# Fitting a two-helix minibinder to HslJ

Charged side chains favor water or an opposite charge, while nonpolar ones favor burial. This site on heat shock protein HslJ from Flavobacterium croceum asks a binder to accommodate both, across strands and loops where lysine and arginine lie among aromatic, aliphatic and small residues. All structures and binding effects here are computed estimates, untested by experiment.

Target sequence: MKYSVILTIAIVQITLLSCTKKITENNNTKNSTLTEMPKTIEDVSLLNGRKFMIVEINDTPISFDSENKKDKYIVHFYEKGRFSAMAGCNTLGGSYEQGEGNTISFSKILSTMMVCEDMKAERSFSTALAKVDNFTINNNVLVLRATTKILVKLQEIK

Starting binder, 65 residues: NSFFEDFSADELIELLIDLQEFMKDLKEYMKKNGADEQAIRMLYFLYKIYQEVKIELMKKYFNSQ

Predicted starting complex, target first:
Amino acid sequence: MKYSVILTIAIVQITLLSCTKKITENNNTKNSTLTEMPKTIEDVSLLNGRKFMIVEINDTPISFDSENKKDKYIVHFYEKGRFSAMAGCNTLGGSYEQGEGNTISFSKILSTMMVCEDMKAERSFSTALAKVDNFTINNNVLVLRATTKILVKLQEIK
Amino acid sequence: NSFFEDFSADELIELLIDLQEFMKDLKEYMKKNGADEQAIRMLYFLYKIYQEVKIELMKKYFNSQ
Repeated sequence: MKYSVILTIAIVQITLLSCTKKITENNNTKNSTLTEMPKTIEDVSLLNGRKFMIVEINDTPISFDSENKKDKYIVHFYEKGRFSAMAGCNTLGGSYEQGEGNTISFSKILSTMMVCEDMKAERSFSTALAKVDNFTINNNVLVLRATTKILVKLQEIK
Repeated sequence: NSFFEDFSADELIELLIDLQEFMKDLKEYMKKNGADEQAIRMLYFLYKIYQEVKIELMKKYFNSQ
């Protein structure tokens, strides 16, 4: 027996270009002044309260079976720009910000660091989240993109 | 020794505040929508991180005296 499973502390990732500047300005300005603006439709999260199953990462479908179950591939978008996710065995979560139109960014990402037999999907998913800058949603299918490149496809679940 | 050892006190304070807010947001979500397994797991994870950040911040305070 040459492997060990160690539950260790998550890594904080900051993924936005100049994200500290952007976050600071938004918190300072939006909370005090612009939350009253009539742009509430853009402020209404299209994702808030919705759950999605990851079905594809970087054009690679997830192969589900008795050992790789669907309930380990869930993304949950919460109120107030929070999210949680699994893409295998580790728990991942942080913040998302939906901007004008279909823009989105993920930030302040925390993850458990269990060593599991197959880490490929988790690593691909984490890497993809750092690059995502827009999304589309159609017929309960969520697609996360970097510019025109599809990084993650998800199917809404209920 | 700790992942957070290289963080400045200001960075730790900012992280601590965000962790508190995230945990609050999840508790409000679960009160409104019921406690599902993924939300509970996330809340437990955030609590563990919050405790470690707190410990590291206290270490920096003592070392600055």

Each candidate carries binder mutations made to the parent, the best design so far.

## Both helices against the target's strands

Suppose F22Y, D25E, M42A and F45M are introduced. What happens to binding? It is predicted to fall sharply. In the parent, Phe22 lies against the target's Arg82 and Gly94, and Asp25 pairs with its Lys80 and Arg82. On helix 2, Met42 covers target Ser84, Leu92 and Gly93, while Phe45 reaches the Leu110 loop. The candidate has no reliable pose; lost packing may contribute, but no mutation is isolated.

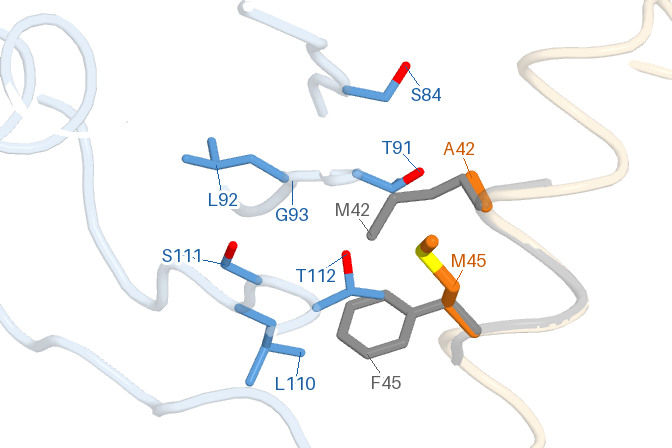
F45M and M42A, laid onto the parent's pose near target Ser84, Leu92 and Leu110, with old side chains gray, new ones orange and target residues blue. Only one of the repeated predictions is pictured each time, with dashes for its possible hydrogen bonds; some don't hold up in repeat predictions, and the text doesn't count them.

Do F3A and Q38S bring about stronger binding than the parent's? Yes, much stronger binding is predicted, and this candidate becomes the parent. Gln38 hydrogen-bonds to target Ile74 and Ser84, whereas Ser38 bonds to His76. The shorter side chain may let helix 2 settle, as the binder's Ala39 gains a backbone hydrogen bond to target Tyr78 and its Arg41 meets target Met86. Ala3 gives up loop packing on target Ile11 and Val12. The mutations share the credit.

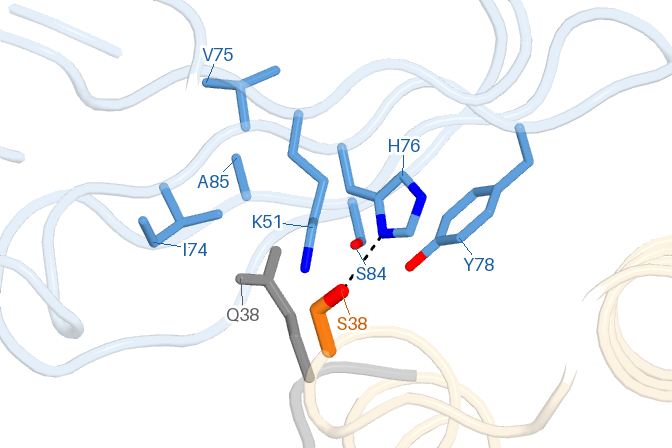
Q38S among target Ile74, His76, Tyr78 and Ser84.

## The surface around target Arg82

Are E21Y and S38A likely to make the binder stickier? No, likely far less sticky. Alanine lacks the hydroxyl that bonds to target His76, and tyrosine puts a ring on helix 1 where Glu21 only grazes target Arg82. Either could matter, and no convincing pose emerges.

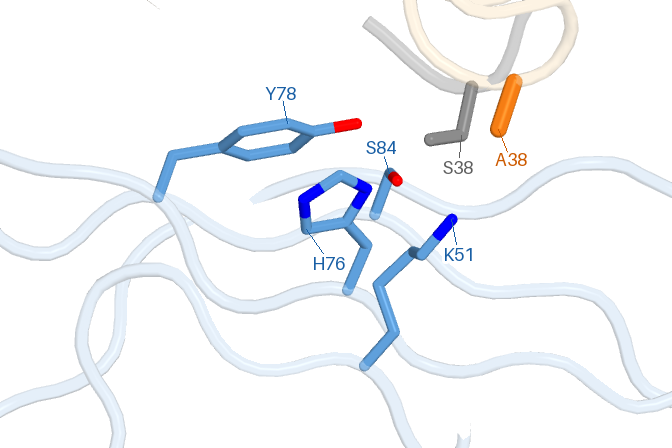
S38A near target Lys51, His76, Tyr78 and Ser84.

How is the thermodynamic favorability of binding affected by E21L and F22K? It drops steeply in the prediction. Lysine replaces the ring resting on target Arg82 and Gly94, while leucine removes a nearby negative charge. Repulsion from the arginine is plausible, though the placement is too uncertain to show it.

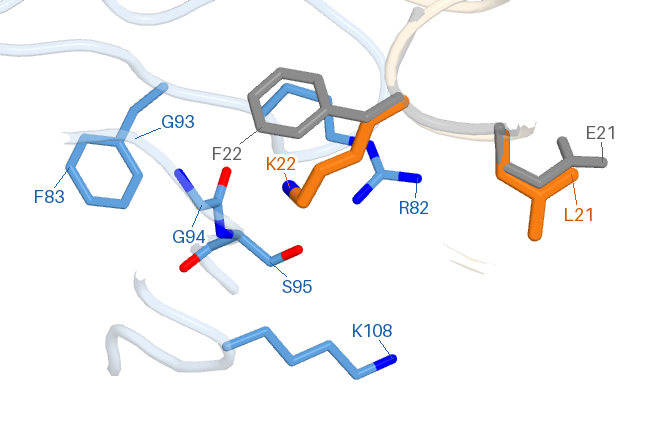
F22K and E21L, laid onto the parent's pose near target Arg82, Gly94 and Lys108.

Do E21A, L26F, A39V and E52K give better affinity than the parent has? No, predicted affinity is far poorer. The binder's Leu26 and Ala39 both rest on target Tyr78, so enlarging them may crowd that ring. Its Glu21 and Glu52 make only glancing contacts. Without a dependable pose, the cause stays open.

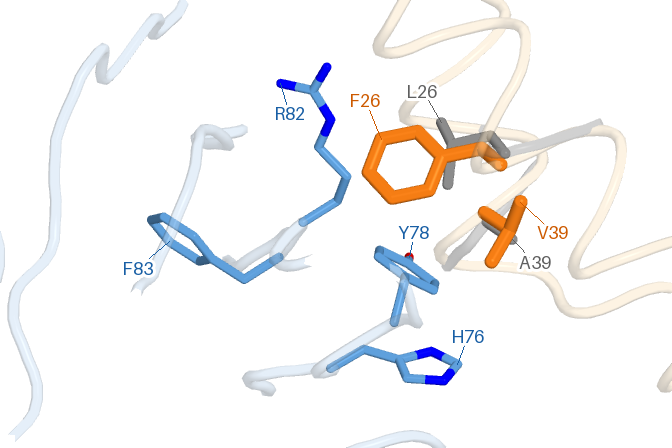
L26F and A39V, laid onto the parent's pose near target His76, Tyr78 and Arg82.

Do F4L, E11S, F22W and R41I leave binding better or worse? Worse, by prediction. Trp22 extends the old ring's reach to target Gly93 and Leu110, but Ile41 abandons target Met86. Binder positions 4 and 11 have no lasting contact before or after. The binder shifts, losing salt bridges from Asp18 to target Lys108 and from Asp25 to target Arg82, plus Ala39's hydrogen bond. A larger ring evidently does not ensure a better fit.

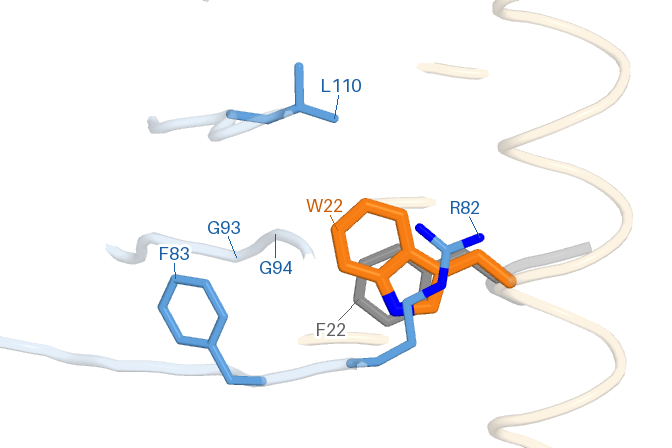
F22W beside target Arg82, Gly93, Gly94 and Leu110.

## The charged edge and the target's loops

Suppose E28R and I49R are introduced. What happens to binding? It is predicted to stay about the same, and the parent is kept. Arg28 turns a salt bridge with target Lys80 into a like-charge encounter, while Arg49 brushes target Thr112 where isoleucine had no steady partner. The pose moves, breaking the binder's Asp25 bridge to that lysine and its Ala39 hydrogen bond. The contacts do not explain this tolerance.

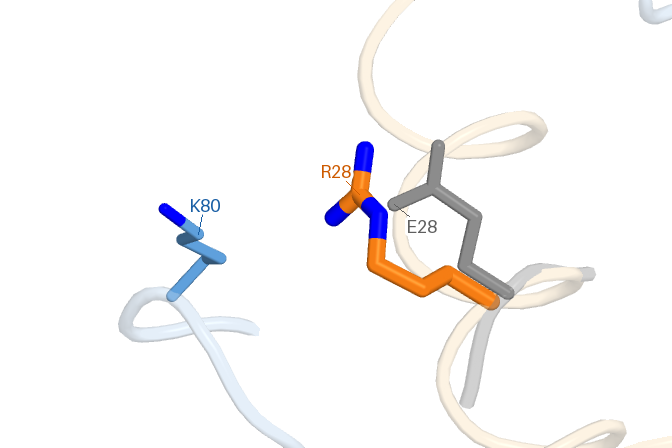
E28R beside target Lys80, with the old binder laid onto the new pose.

Do F4Y, F22Y, D25E and K32R bring about stronger binding? No, modeled binding weakens greatly. Tyr22 keeps the ring's packing and adds a hydrogen bond to the backbone of target Phe83. Tyr4 skims target Leu110, and Arg32 preserves a bridge to target Glu79. However, the shifted binder's Glu25 and Glu28 no longer bridge to target Lys80, Ala39 loses its hydrogen bond, and Glu37 approaches target Asp71. Together these changes may outweigh the new bond.

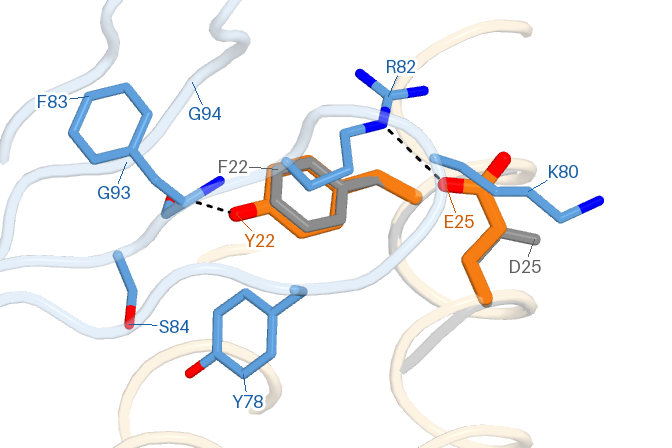
F22Y and D25E near target Lys80, Arg82 and Phe83, with the old binder laid onto the new pose.

Is I49A likely to make the binder stickier? Yes, likely stickier, and it becomes the parent. Ile49 on helix 2 has no persistent partner, and Ala49 only brushes target Leu7 as the pose adjusts. Alanine favors helices and exposes less greasy surface, which may help, but the contacts alone do not account for the gain.

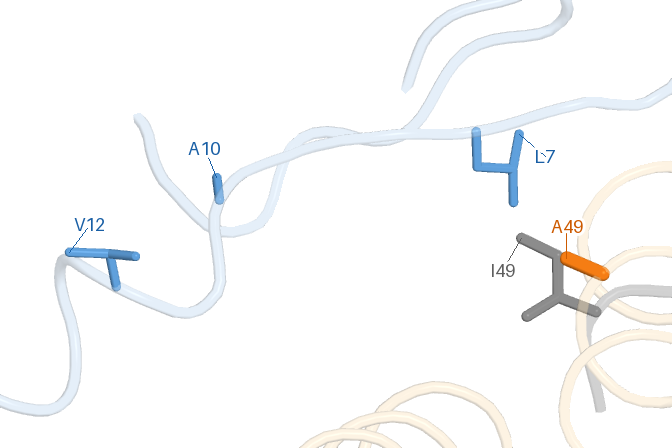
I49A near target Leu7, Ala10 and Val12.

How is the favorability of binding affected by D18R and A39V? It is computed to go far down. The binder's Asp18 bridges to target Arg82 and Lys108, so arginine would face like charges. Branched Val39 may also fit poorly against target Tyr78. Both explanations are tentative, since no trustworthy pose results.

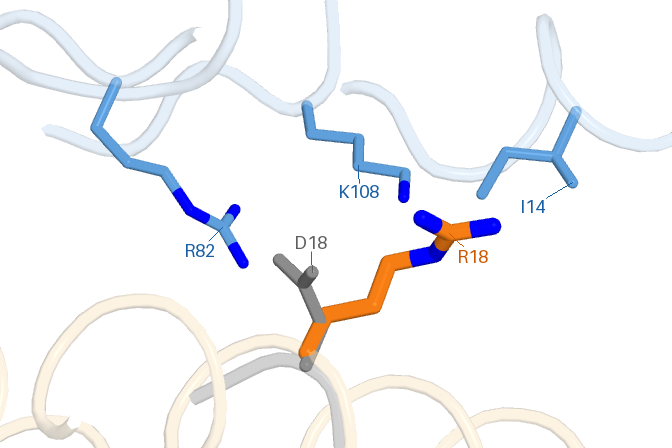
D18R, laid onto the parent's pose near target Ile14, Arg82 and Lys108.

Do D18R, E21L, D36F and F45E give better affinity? No, expected affinity is much poorer. Arg18 touches target Lys108 without the former salt bridges, and Leu21 still only grazes target Arg82. Phe36, in the connecting loop, trades a bridge to target Lys51 and a hydrogen bond to His76 for packing on that histidine. Glu45 loses the old ring's contacts with target Leu7, Leu110 and Ser111. Some new packing appears as the binder shifts, but its Lys24 also nears target Lys80, suggesting a poorer charge match overall.

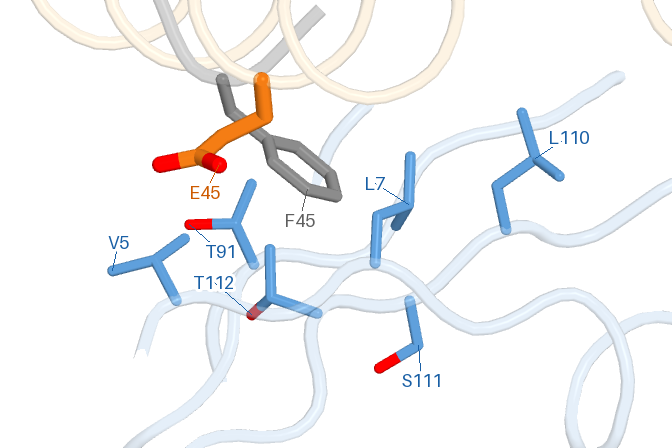
F45E among target Leu7, Thr91, Leu110 and Thr112.

## Target His76 through Lys80

Do F22D and Y29H leave binding better or worse? Far worse, by prediction. The binder's Tyr29 hydrogen-bonds to target His76 and lies against Gly49, Tyr78 and Glu79; histidine is shorter and may not span them. Asp22 could complement target Arg82 in charge but offers no broad packing face. The model finds no secure placement.

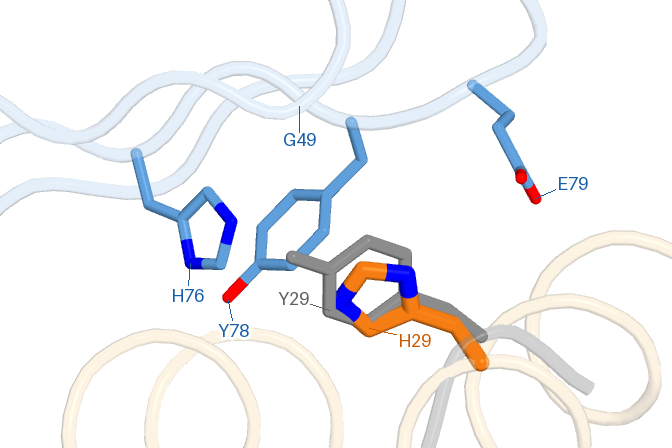
Y29H near target Gly49, His76, Tyr78 and Glu79.

Suppose E28W is introduced alone. What happens to binding? Predicted binding decreases. Tryptophan packs on target Lys80 in place of glutamate's salt bridge. Since the earlier Arg28 candidate tolerates losing that bridge, a bulky nonpolar ring at this charged edge may be the greater problem.

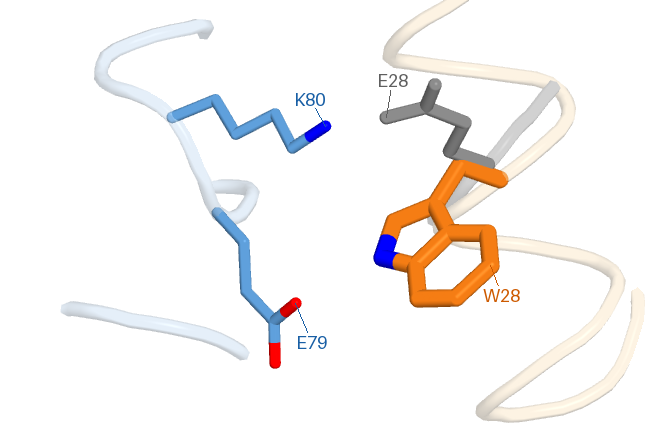
E28W beside target Glu79 and Lys80.

Do S38Q and A49S bring about stronger binding? No, binding is predicted to weaken. Gln38 recovers its hydrogen bonds to target Ile74 and Ser84, but the binder shifts, losing those from positions 36 and 38 to target His76 and from Ala39 to target Tyr78. Ser49 brushes target Ile9 instead of Leu7. This supports a preference for serine at binder position 38 without isolating it.

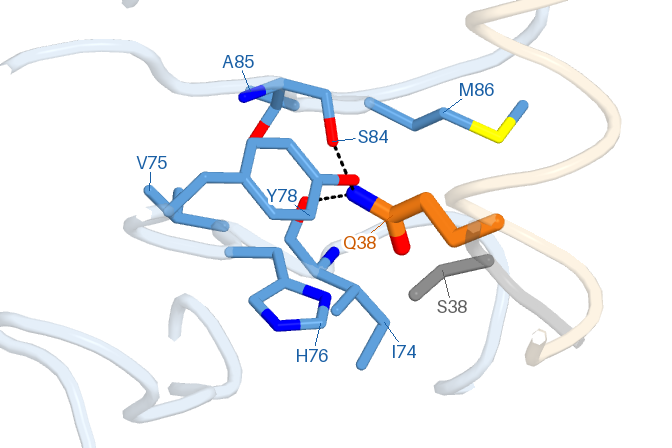
S38Q among target Ile74, His76, Tyr78 and Ser84.

Are A39R and K48E likely to make the binder stickier? No, likely much less sticky. Arg39 keeps packing on target Tyr78 and gains a salt bridge to Glu79, while Glu48 meets target Ile6 from a previously unengaged position. But position 39 loses its backbone hydrogen bond, and the shift pulls the binder's Tyr29 off target His76 and Gly49. The long arginine may disrupt more than it adds.

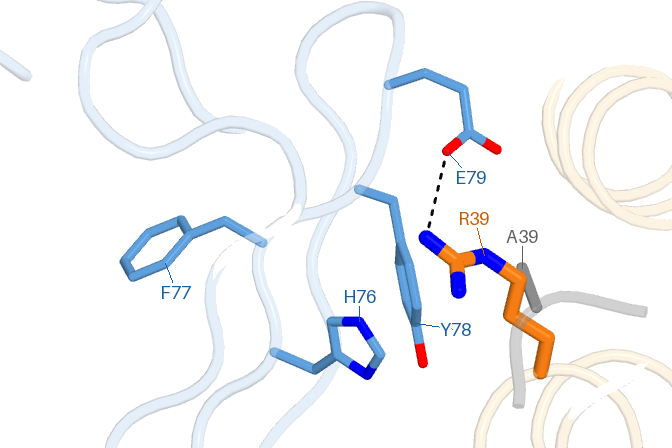
A39R near target His76, Tyr78 and Glu79.

## Helix 2 at the target's Leu110 loop

How is the favorability of binding affected by F45L? It goes down in the prediction. Leucine retains target Thr91, Leu110 and Ser111 but misses Leu7 and Thr112, which phenylalanine reaches. The binder's Tyr29 also loses some packing, and its Asp36 loses the bridge to target Lys51. In this setting the smaller side chain seems to cover too little.

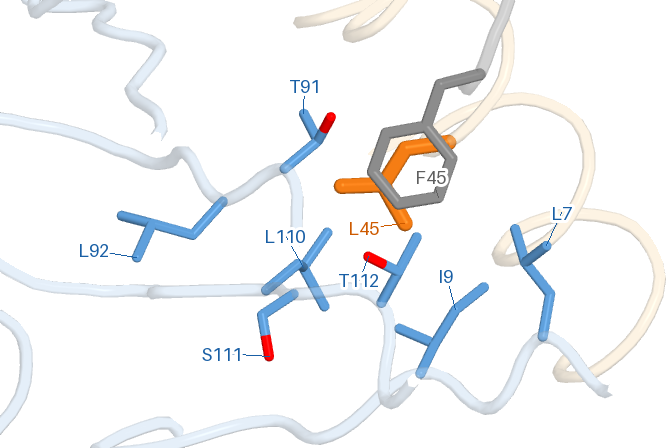
F45L among target Leu7, Thr91, Leu110 and Thr112.

Do D25E, F45L, K48A and Y61E give better affinity? Yes, predicted affinity is better, and all are kept. The binder shifts, and Leu45 now meets target Leu92 as well as Thr91, Leu110 and Ser111. Glu25 keeps the bridge to target Arg82, although binder positions 25 and 28 both lose theirs to target Lys80. Positions 48 and 61 have no stable contact before or after. Because F45L alone is unfavorable, its companions apparently compensate or reseat it; the contacts do not reveal which is responsible.

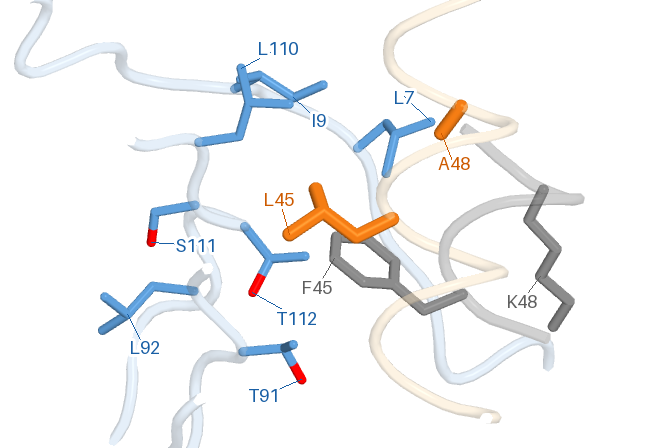
F45L and K48A near target Thr91, Leu92, Leu110 and Ser111.

## What this target wants

That last candidate is the best overall, carrying F3A, D25E, Q38S, F45L, K48A, I49A and Y61E. It is predicted to bind far better than the start, with a confidently modeled interface.

Final sequence: NSAFEDFSADELIELLIDLQEFMKELKEYMKKNGADESAIRMLYLLYAAYQEVKIELMKKEFNSQ

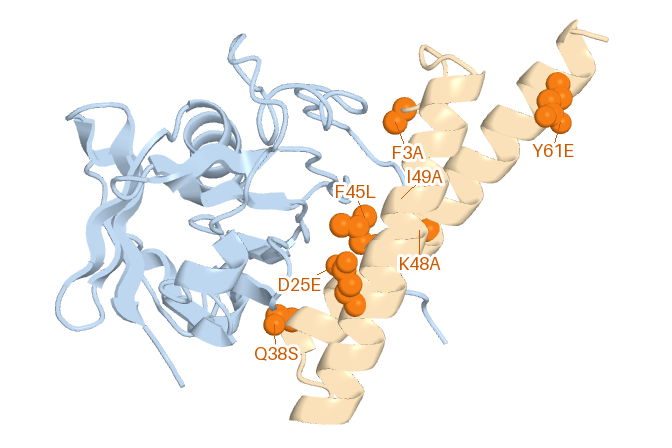
The final complex, with the target pale blue, the binder pale orange and side chains that differ from the start as orange spheres.

On helix 1, the predictions favor acidic residues at 18 and 25 facing target Arg82, Phe22 over its Arg82 and Gly94, and Leu26 and Tyr29 against its Tyr78, with Tyr29 also bonding to His76. On helix 2, they favor a small hydroxyl at 38 for target His76 and alanine at 39 and 49. The binder's Arg41 covers target Met86, Met42 covers target Ser84 and Gly93, and position 45 suits a sizable hydrophobe against the target's Leu110 loop, with leucine favored only alongside other mutations.

The predictions argue against a positive charge at binder position 18, replacing Phe22, tryptophan at 28, enlarging Ala39 and a charge at 45. Apart from the tryptophan, these warnings come from combined mutations and are less certain. Throughout, an added contact is worth judging by what happens to the rest of the interface.